The target is a putative Se/S carrier protein-like domain-containing protein, and the sequence here may be one domain of it. Its binding site combines strands, a stretch of helix and nearby loops.

Target sequence: MKYLATFYTHFDATKYHKYIRKKGAMASLKPMPRKLSSSCGSCVVFTMAGELPLEELLTADVERLYQVDGDDYLLLGENE

Starting binder, a 112-residue nanobody: EVQLVESGGGLVQAGGSLRLSCVASGITLGNGLLAWYRQPPGNERDWVATIQSGKPKYADSVKGRFTVSRDNAKNTLYLQMNSLEPEDTATYYCWDNRYNIWGQGTLVTVSS

Co-folded model of the target and the binder:
């Protein structure tokens, strides 16, 4: 499963990058894709071998969580 | 064969209510991650709601009006839509994350 998380701030993105890697993800901090917009210009793209509960992926610091399939982004949830 | 089938759409006046159903066959919905999306005529598909094991998540545009729920005994995902507005007019799709499968959709038309 490939995911993309967006954040309110770059600091939150760097914090989540560390967090999700500790959960066993292969993760990269990347610029936002042109198809998407967010509060900051950085996102975390990551892959997981198994399925984790949504509340472990969509933590309070995440703005939006997407599933990634090639060039398509499927929104799974968002925080306000 | 793995299938999701949406039903319950139709024509309703603004302020009305509808309940959509999504019946799964060939799989058990269980505690899997499930979601509702909608595609307004001539527009892109929008996220509506997601449910798994915790508290459901909703798009801001439907909060307080829509409720997503799951009945595992009937292998069915529901979307209760209250206080419908013309802007809710769309084809509604259910989606199962584990199998990456979609239903064929059910049309909801909200008239003034």
């Amino acid at each position: 499963m490939k995911y993309l998380a967006t954040f309110y701030t770059h600091f939150d993105a760097t914090k989540y990058h560390k967090y999700i890697r500790k959960k066993g993800a292969m993760a990269s901090l990347k610029p936002m894709p042109r198809k998407l917009s967010s509060s900051c210009g950085s996102c975390v793209v990551f892959t997981m071998a198994g399925e984790l509960p949504l509340e472990e992926l969509l933590t309070a610091d995440v703005e939006r969580l997407y599933q990634v399939d090639g060039d398509d982004y499927l929104l799974l949830g968002e925080n306000e | 064969e793995v299938q999701l089938v949406e039903s319950g759409g139709g024509l309703v006046q603004a302020g009305g209510s509808l309940r959509l159903s999504c019946v799964a066959s060939g799989i058990t919905l269980g505690n899997g991650l499930l979601a509702w999306y909608r595609q307004p005529p001539g527009n892109e598909r929008d996220w509506v709601a997601t449910i798994q094991s915790g508290k459901p998540k909703y798009a801001d545009s439907v909060k307080g009006r829509f409720t997503v729920s799951r009945d595992n005994a009937k292998n069915t995902l529901y979307l209760q839509m209250n206080s419908l507005e013309p802007e809710d007019t769309a084809t509604y799709y259910c989606w199962d994350n584990r199998y990456n499968i979609w239903g064929q959709g059910t049309l909801v038309t909200v008239s003034s």

All structures and binding outcomes here are computed rather than measured. Numbering runs sequentially along each chain, not by an antibody scheme.

At the start, binder Tyr37, Trp47, Trp95 and Trp102 cover the target strand from Leu74 to Glu78, while binder Leu33 and Gln52 meet target Leu54 in the helix. Each design mutates the reference, meaning the best binder so far.

## Design 1

If the reference acquires Ser53→Glu + Gly54→Pro + Ala59→Leu + Trp95→Ile, which way does binding move?

Prediction: Sharply downward. Of these binder residues, only Trp95 makes substantial contact, lying against target Gln67, Leu74 and Leu76. The variant cannot be placed reliably on the target. Losing the broad ring is a plausible cause, though proline could also distort CDR2.

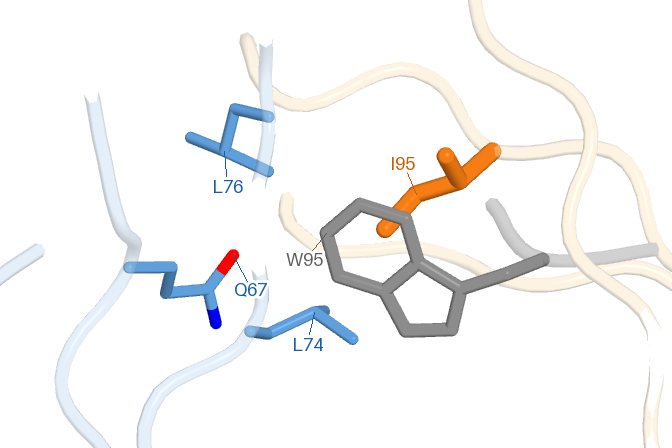
Trp95→Ile, with the old side chain gray, the new one orange, and target Gln67, Leu74 and Leu76 blue. Here and below, any dashes link polar atoms that lie close in one sampled model; the description keeps to bonds found in a majority of the models.

## Design 2

Would Thr50→Leu + Asn97→Lys compromise the binder's hold?

Prediction: Yes, severely. Binder Thr50 hydrogen-bonds to the backbone of target Leu76, and binder Asn97 to target Gln67. No dependable complex emerges, perhaps because leucine lacks the hydroxyl and lysine replaces a neutral amide with a charge.

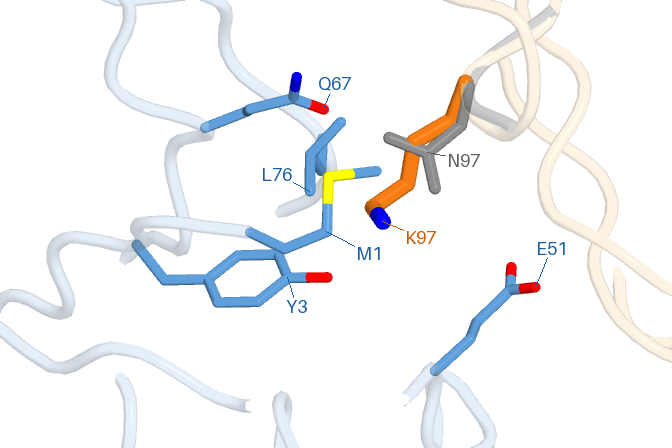
Asn97→Lys, overlaid on the reference pose near target Tyr3 and Gln67.

## Design 3

Does the Leu33→Met + Gln52→Ile variant retain less affinity than the reference?

Prediction: Yes, far less. Binder Leu33 rests against target Leu54, whose backbone hydrogen-bonds with binder Gln52. An isoleucine side chain cannot make that bond, but the variant's placement is uncertain and either mutation could be responsible.

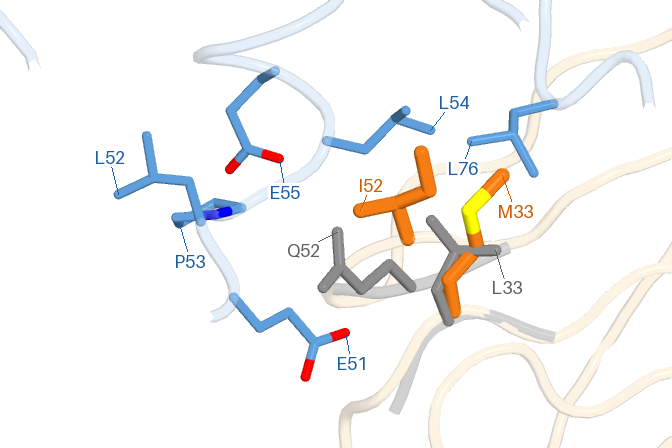
Leu33→Met + Gln52→Ile, overlaid on the reference pose near target Pro53 and Leu54.

## Design 4

How does Ser53→Asp + Tyr58→Trp + Ala59→Arg + Asn97→Leu affect complex formation?

Prediction: It is strongly disfavoured. The first three positions contribute little direct contact, so suspicion falls on leucine, which cannot keep binder Asn97's hydrogen bond to target Gln67. There is no trustworthy model of the new contacts to check this against.

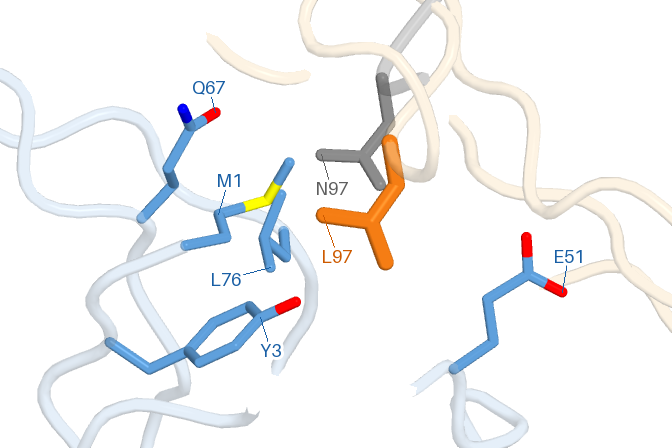
Asn97→Leu near target Met1, Tyr3 and Gln67.

## Design 5

If you try Leu33→Met + Arg98→Met, what do you anticipate for binding?

Prediction: A steep decline. Binder Leu33 contacts target Leu54, whereas binder Arg98 only grazes target Glu51. The variant has no clear bound arrangement. Flexible methionine may fit less snugly than leucine, or the lost charge may matter.

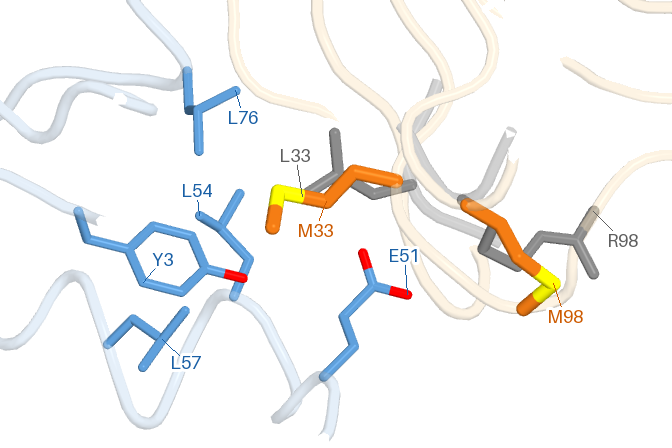
Leu33→Met + Arg98→Met near target Glu51 and Leu54.

## Design 6

Suppose the reference acquires Asn97→Gln + Asn100→Ser: where does binding go?

Prediction: Sharply upward, making this the new reference. Binder Gln97 keeps the hydrogen bond to target Gln67, adds one to target Tyr3 and touches target Met1. Binder position 100 goes from brushing target Asp69 to no steady contact. Glutamine's extra carbon probably carries the amide within reach of both partners, although neither mutation is tested alone.

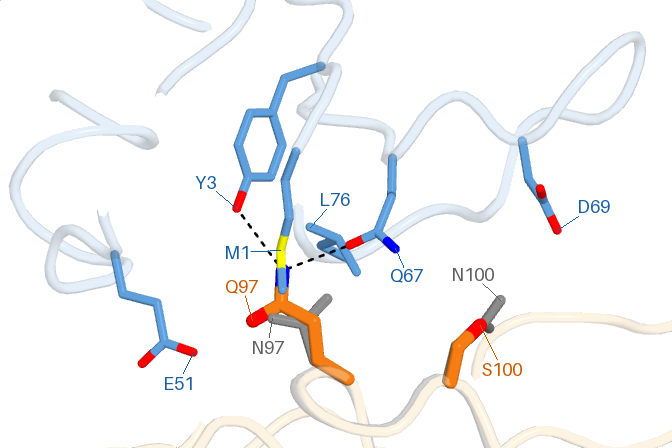
Asn97→Gln + Asn100→Ser near target Met1, Tyr3, Gln67 and Asp69.

## Design 7

Is Arg98→His likely to loosen the binder's hold?

Prediction: No, it stays about the same, and the reference keeps arginine. Binder Arg98 now forms a salt bridge with target Glu51, and histidine substitutes a hydrogen bond. A polar contact seems sufficient here.

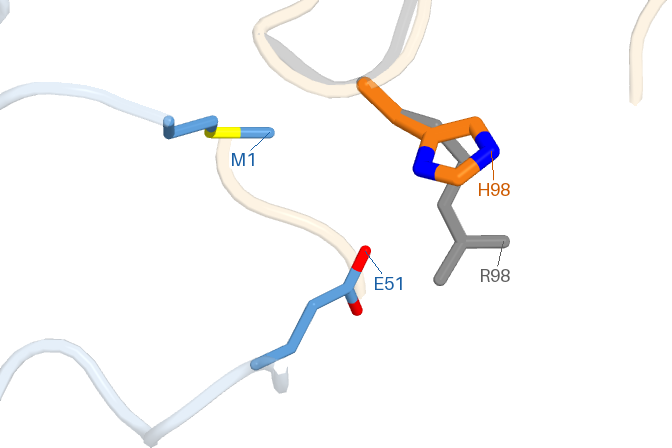
Arg98→His near target Met1 and Glu51.

## Design 8

Does Thr50→Ile + Lys55→His + Lys57→Trp + Gln97→Arg leave less affinity?

Prediction: Yes, much less. In the reference, these positions make polar contacts with the target's Leu76 backbone, Glu55, Asn79, and Tyr3 and Gln67, respectively. Disturbing them together may explain why no convincing complex appears.

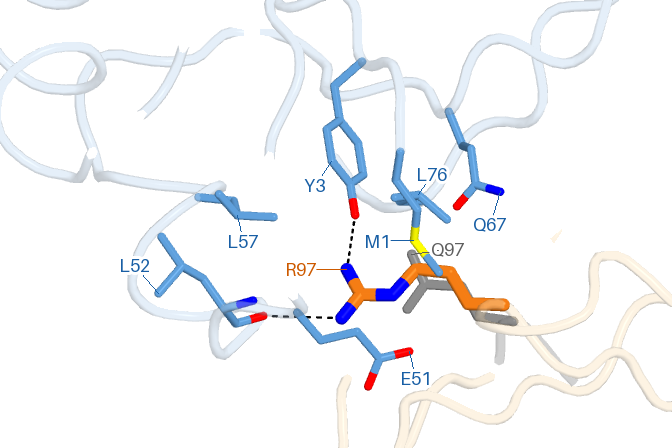
Gln97→Arg near target Met1, Tyr3 and Gln67.

## Design 9

What does Leu33→Gly + Ala59→Ile do to complex formation?

Prediction: It is heavily disfavoured. Glycine removes the side chain covering target Leu54, while isoleucine adds bulk where binder Ala59 skims target Glu78. A gap or crowding could each account for the variant's ill-defined placement.

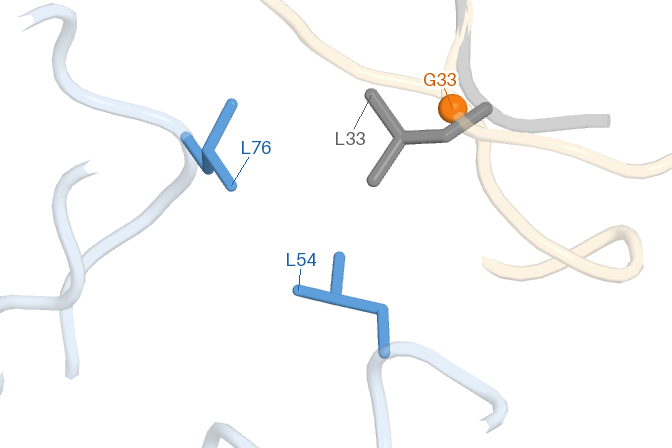
Leu33→Gly, overlaid on the reference pose near target Leu54 and Leu76.

## Design 10

What would you expect from Leu33→Val + Thr50→Ile + Lys55→Arg + Lys57→Asn?

Prediction: A large decline in binding. Isoleucine cannot bond to the target's Leu76 backbone as threonine does. The shorter valine may fall short of target Leu54, and asparagine of target Leu58 and Asn79. The new geometry is too uncertain to separate these effects.

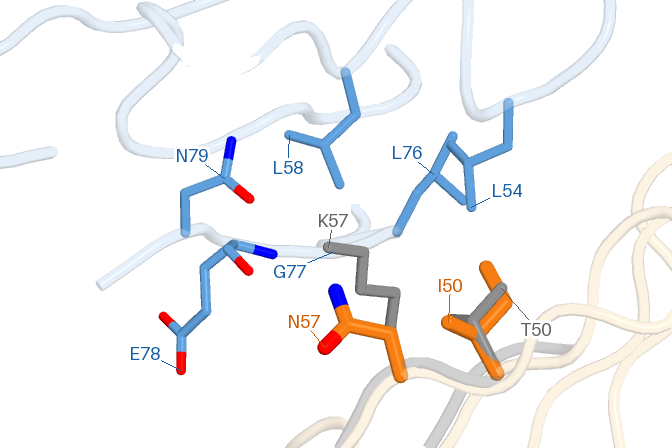
Thr50→Ile + Lys57→Asn, overlaid on the reference pose near target Leu58, Leu76 and Asn79.

## Design 11

If the reference takes on Gly32→Asn, which way does binding move?

Prediction: Upward, and the mutation is carried forward. Neither residue steadily touches the target. Elsewhere, target Glu55 trades its salt bridge with binder Lys55 for a hydrogen bond with binder Ser53, and binder Gln52 leaves target Pro53. These contacts do not clearly explain the gain; replacing glycine may stiffen CDR1.

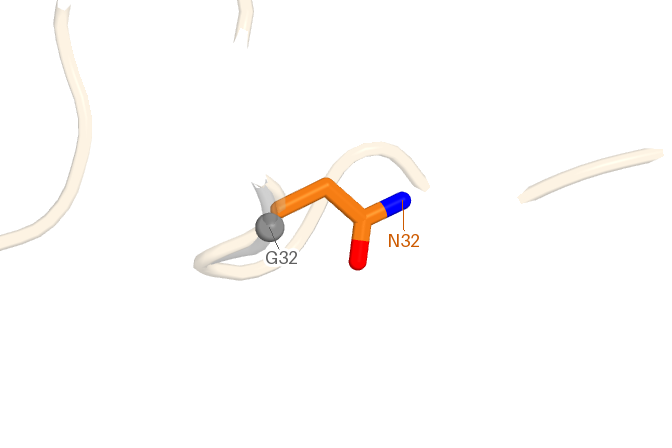
Gly32→Asn, with no target residue close enough to draw.

## Design 12

Would Leu33→Arg + Thr50→Arg + Lys57→Thr + Gln97→Arg weaken the hold?

Prediction: Yes, greatly. Long, charged arginines replace the residues that meet target Leu54, the Leu76 backbone, and Tyr3 and Gln67. No credible fit is found, possibly because burying so much charge and bulk is costly.

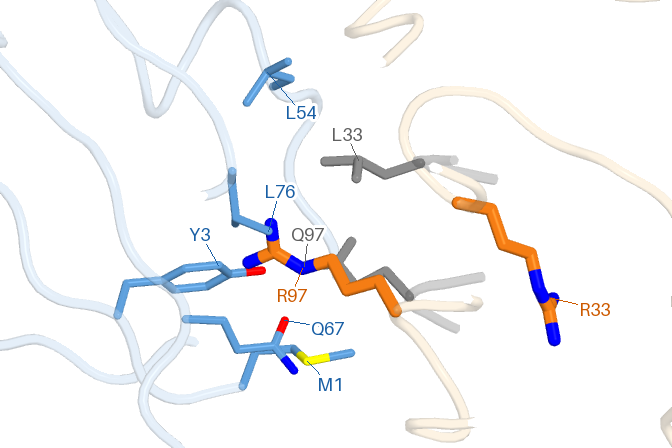
Leu33→Arg + Gln97→Arg, overlaid on the reference pose near target Tyr3, Leu54 and Gln67.

## Design 13

Does the Trp95→Leu + Gln97→Leu variant have less affinity than the reference?

Prediction: Yes, far less. In CDR3, leucine offers less surface than tryptophan to target Leu74 and Leu76, and cannot replace glutamine's bonds to target Tyr3 and Gln67. The variant's position is unresolved, and hydrophobicity alone appears insufficient.

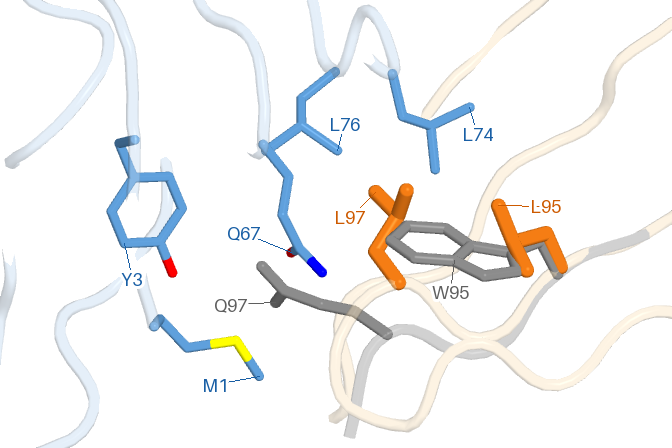
Trp95→Leu + Gln97→Leu, overlaid on the reference pose near target Tyr3, Gln67, Leu74 and Leu76.

## Design 14

How does complex formation respond to Ser53→Gly + Gly54→Thr + Lys55→Val + Arg98→Lys?

Prediction: It is disfavoured. Binder Gly53 loses serine's bond to target Glu55, and binder Thr54 and Val55 add no lasting contact. Despite keeping the charge, binder Lys98 hardly reaches target Glu51. Losing the hydrogen bond and salt bridge plausibly explains the decline.

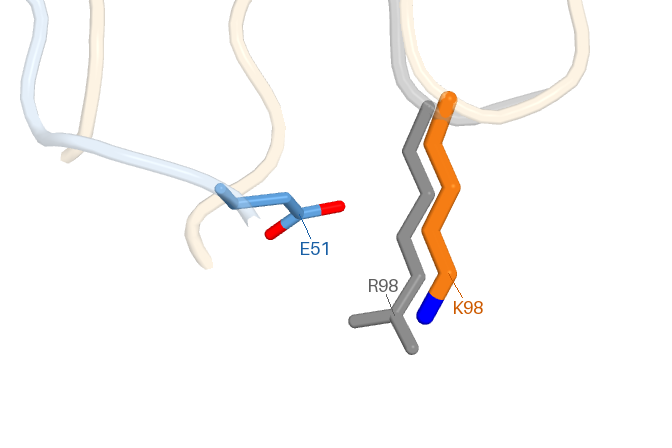
Arg98→Lys near target Glu51.

## Design 15

What do you anticipate from Gly30→Ser + Leu33→Ile + Lys55→Phe + Pro56→Ile?

Prediction: An improvement in binding, and all four mutations join the reference. Where lysine has no steady contact, binder Phe55 lies across target Leu54, Glu55 and Leu58. Binder Ile33 stays against target Leu54, now joined by binder Thr50, while positions 30 and 56 remain out of contact. Covering the leucines with an aromatic ring may outweigh the loss of binder Ser53's bond to target Glu55, though the ring's effect is not isolated.

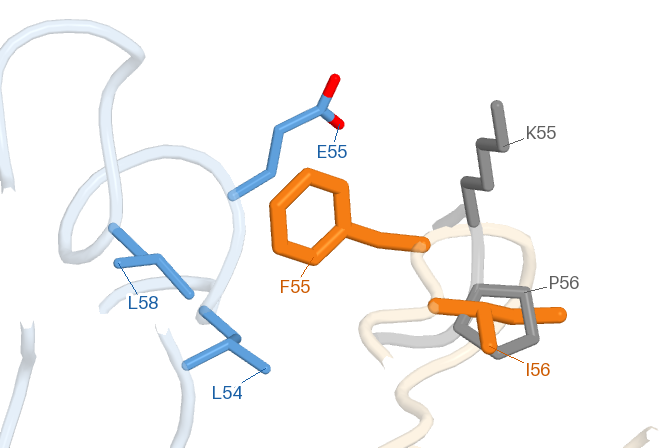
Lys55→Phe + Pro56→Ile near target Leu54, Glu55 and Leu58.

## Design 16

With Ile33→Leu + Phe55→Lys in the reference, where does binding go?

Prediction: Downward. Binder Leu33 still meets target Leu54, but binder Lys55 touches only target Glu55, giving up both leucines. This partial reversal shows that the pair matters, and the contacts point to phenylalanine as the likelier contributor.

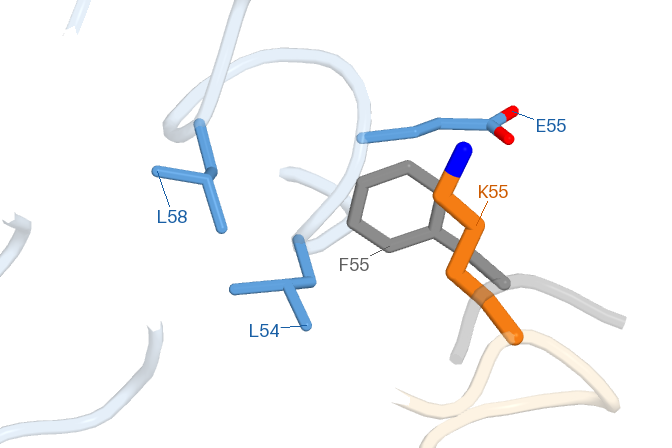
Phe55→Lys near target Leu54, Glu55 and Leu58.

## Design 17

Would Gln97→Asp compromise the binder's hold?

Prediction: Yes, severely. This mutation alone leaves no reliable complex. Aspartate is shorter, charged and unable to donate a side-chain hydrogen bond, so it probably cannot reproduce glutamine's contacts with target Met1, Tyr3 and Gln67.

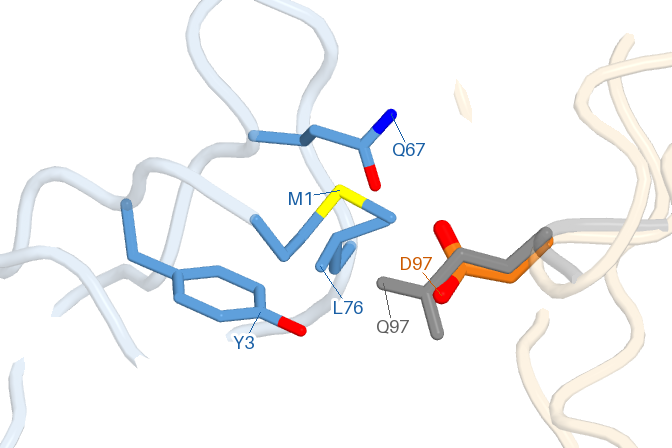
Gln97→Asp, overlaid on the reference pose near target Met1, Tyr3 and Gln67.

## What this target wants

Design 15 is the best overall and is predicted to bind far better than the start. It carries Gly30→Ser + Gly32→Asn + Leu33→Ile + Lys55→Phe + Pro56→Ile + Asn97→Gln + Asn100→Ser, and its interface is modelled with confidence.

Final sequence: EVQLVESGGGLVQAGGSLRLSCVASGITLSNNILAWYRQPPGNERDWVATIQSGFIKYADSVKGRFTVSRDNAKNTLYLQMNSLEPEDTATYYCWDQRYSIWGQGTLVTVSS

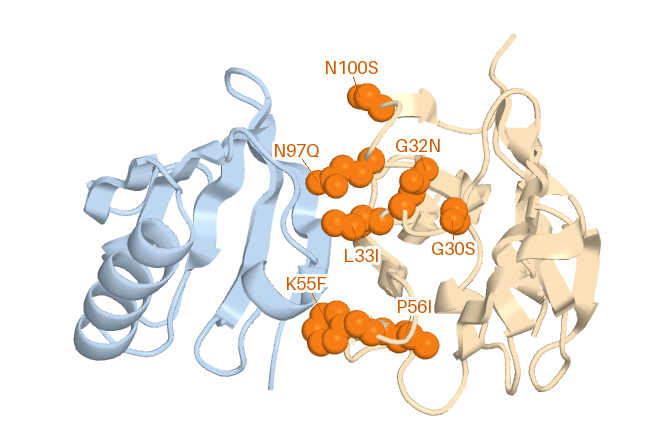
The final complex, with the target pale blue, the binder pale orange and side chains changed from the start as orange spheres.

The predictions favour aromatic cover for the target strand around Leu74 and Leu76, supplied by binder Tyr37, Trp47, Trp95 and Trp102, though only Trp95 is varied here. For target Leu54 and Leu58, they favour branched Ile33 paired with aromatic Phe55 on the binder.

Among polar binder residues, they favour Gln97, a neutral amide long enough to reach target Tyr3 and Gln67, and arginine or histidine at 98 facing target Glu51. Binder Asn32 appears to help without direct contact. The hydrogen bonds of binder Thr50, Gln52 and Lys57 seem worth keeping, although these residues only change alongside others.

The clearest predicted liability is aspartate at binder position 97. On the weaker evidence of combined mutations, the predictions also discourage leucine or a positive charge at 97, a smaller side chain at 95, and removing the hydroxyl at 50.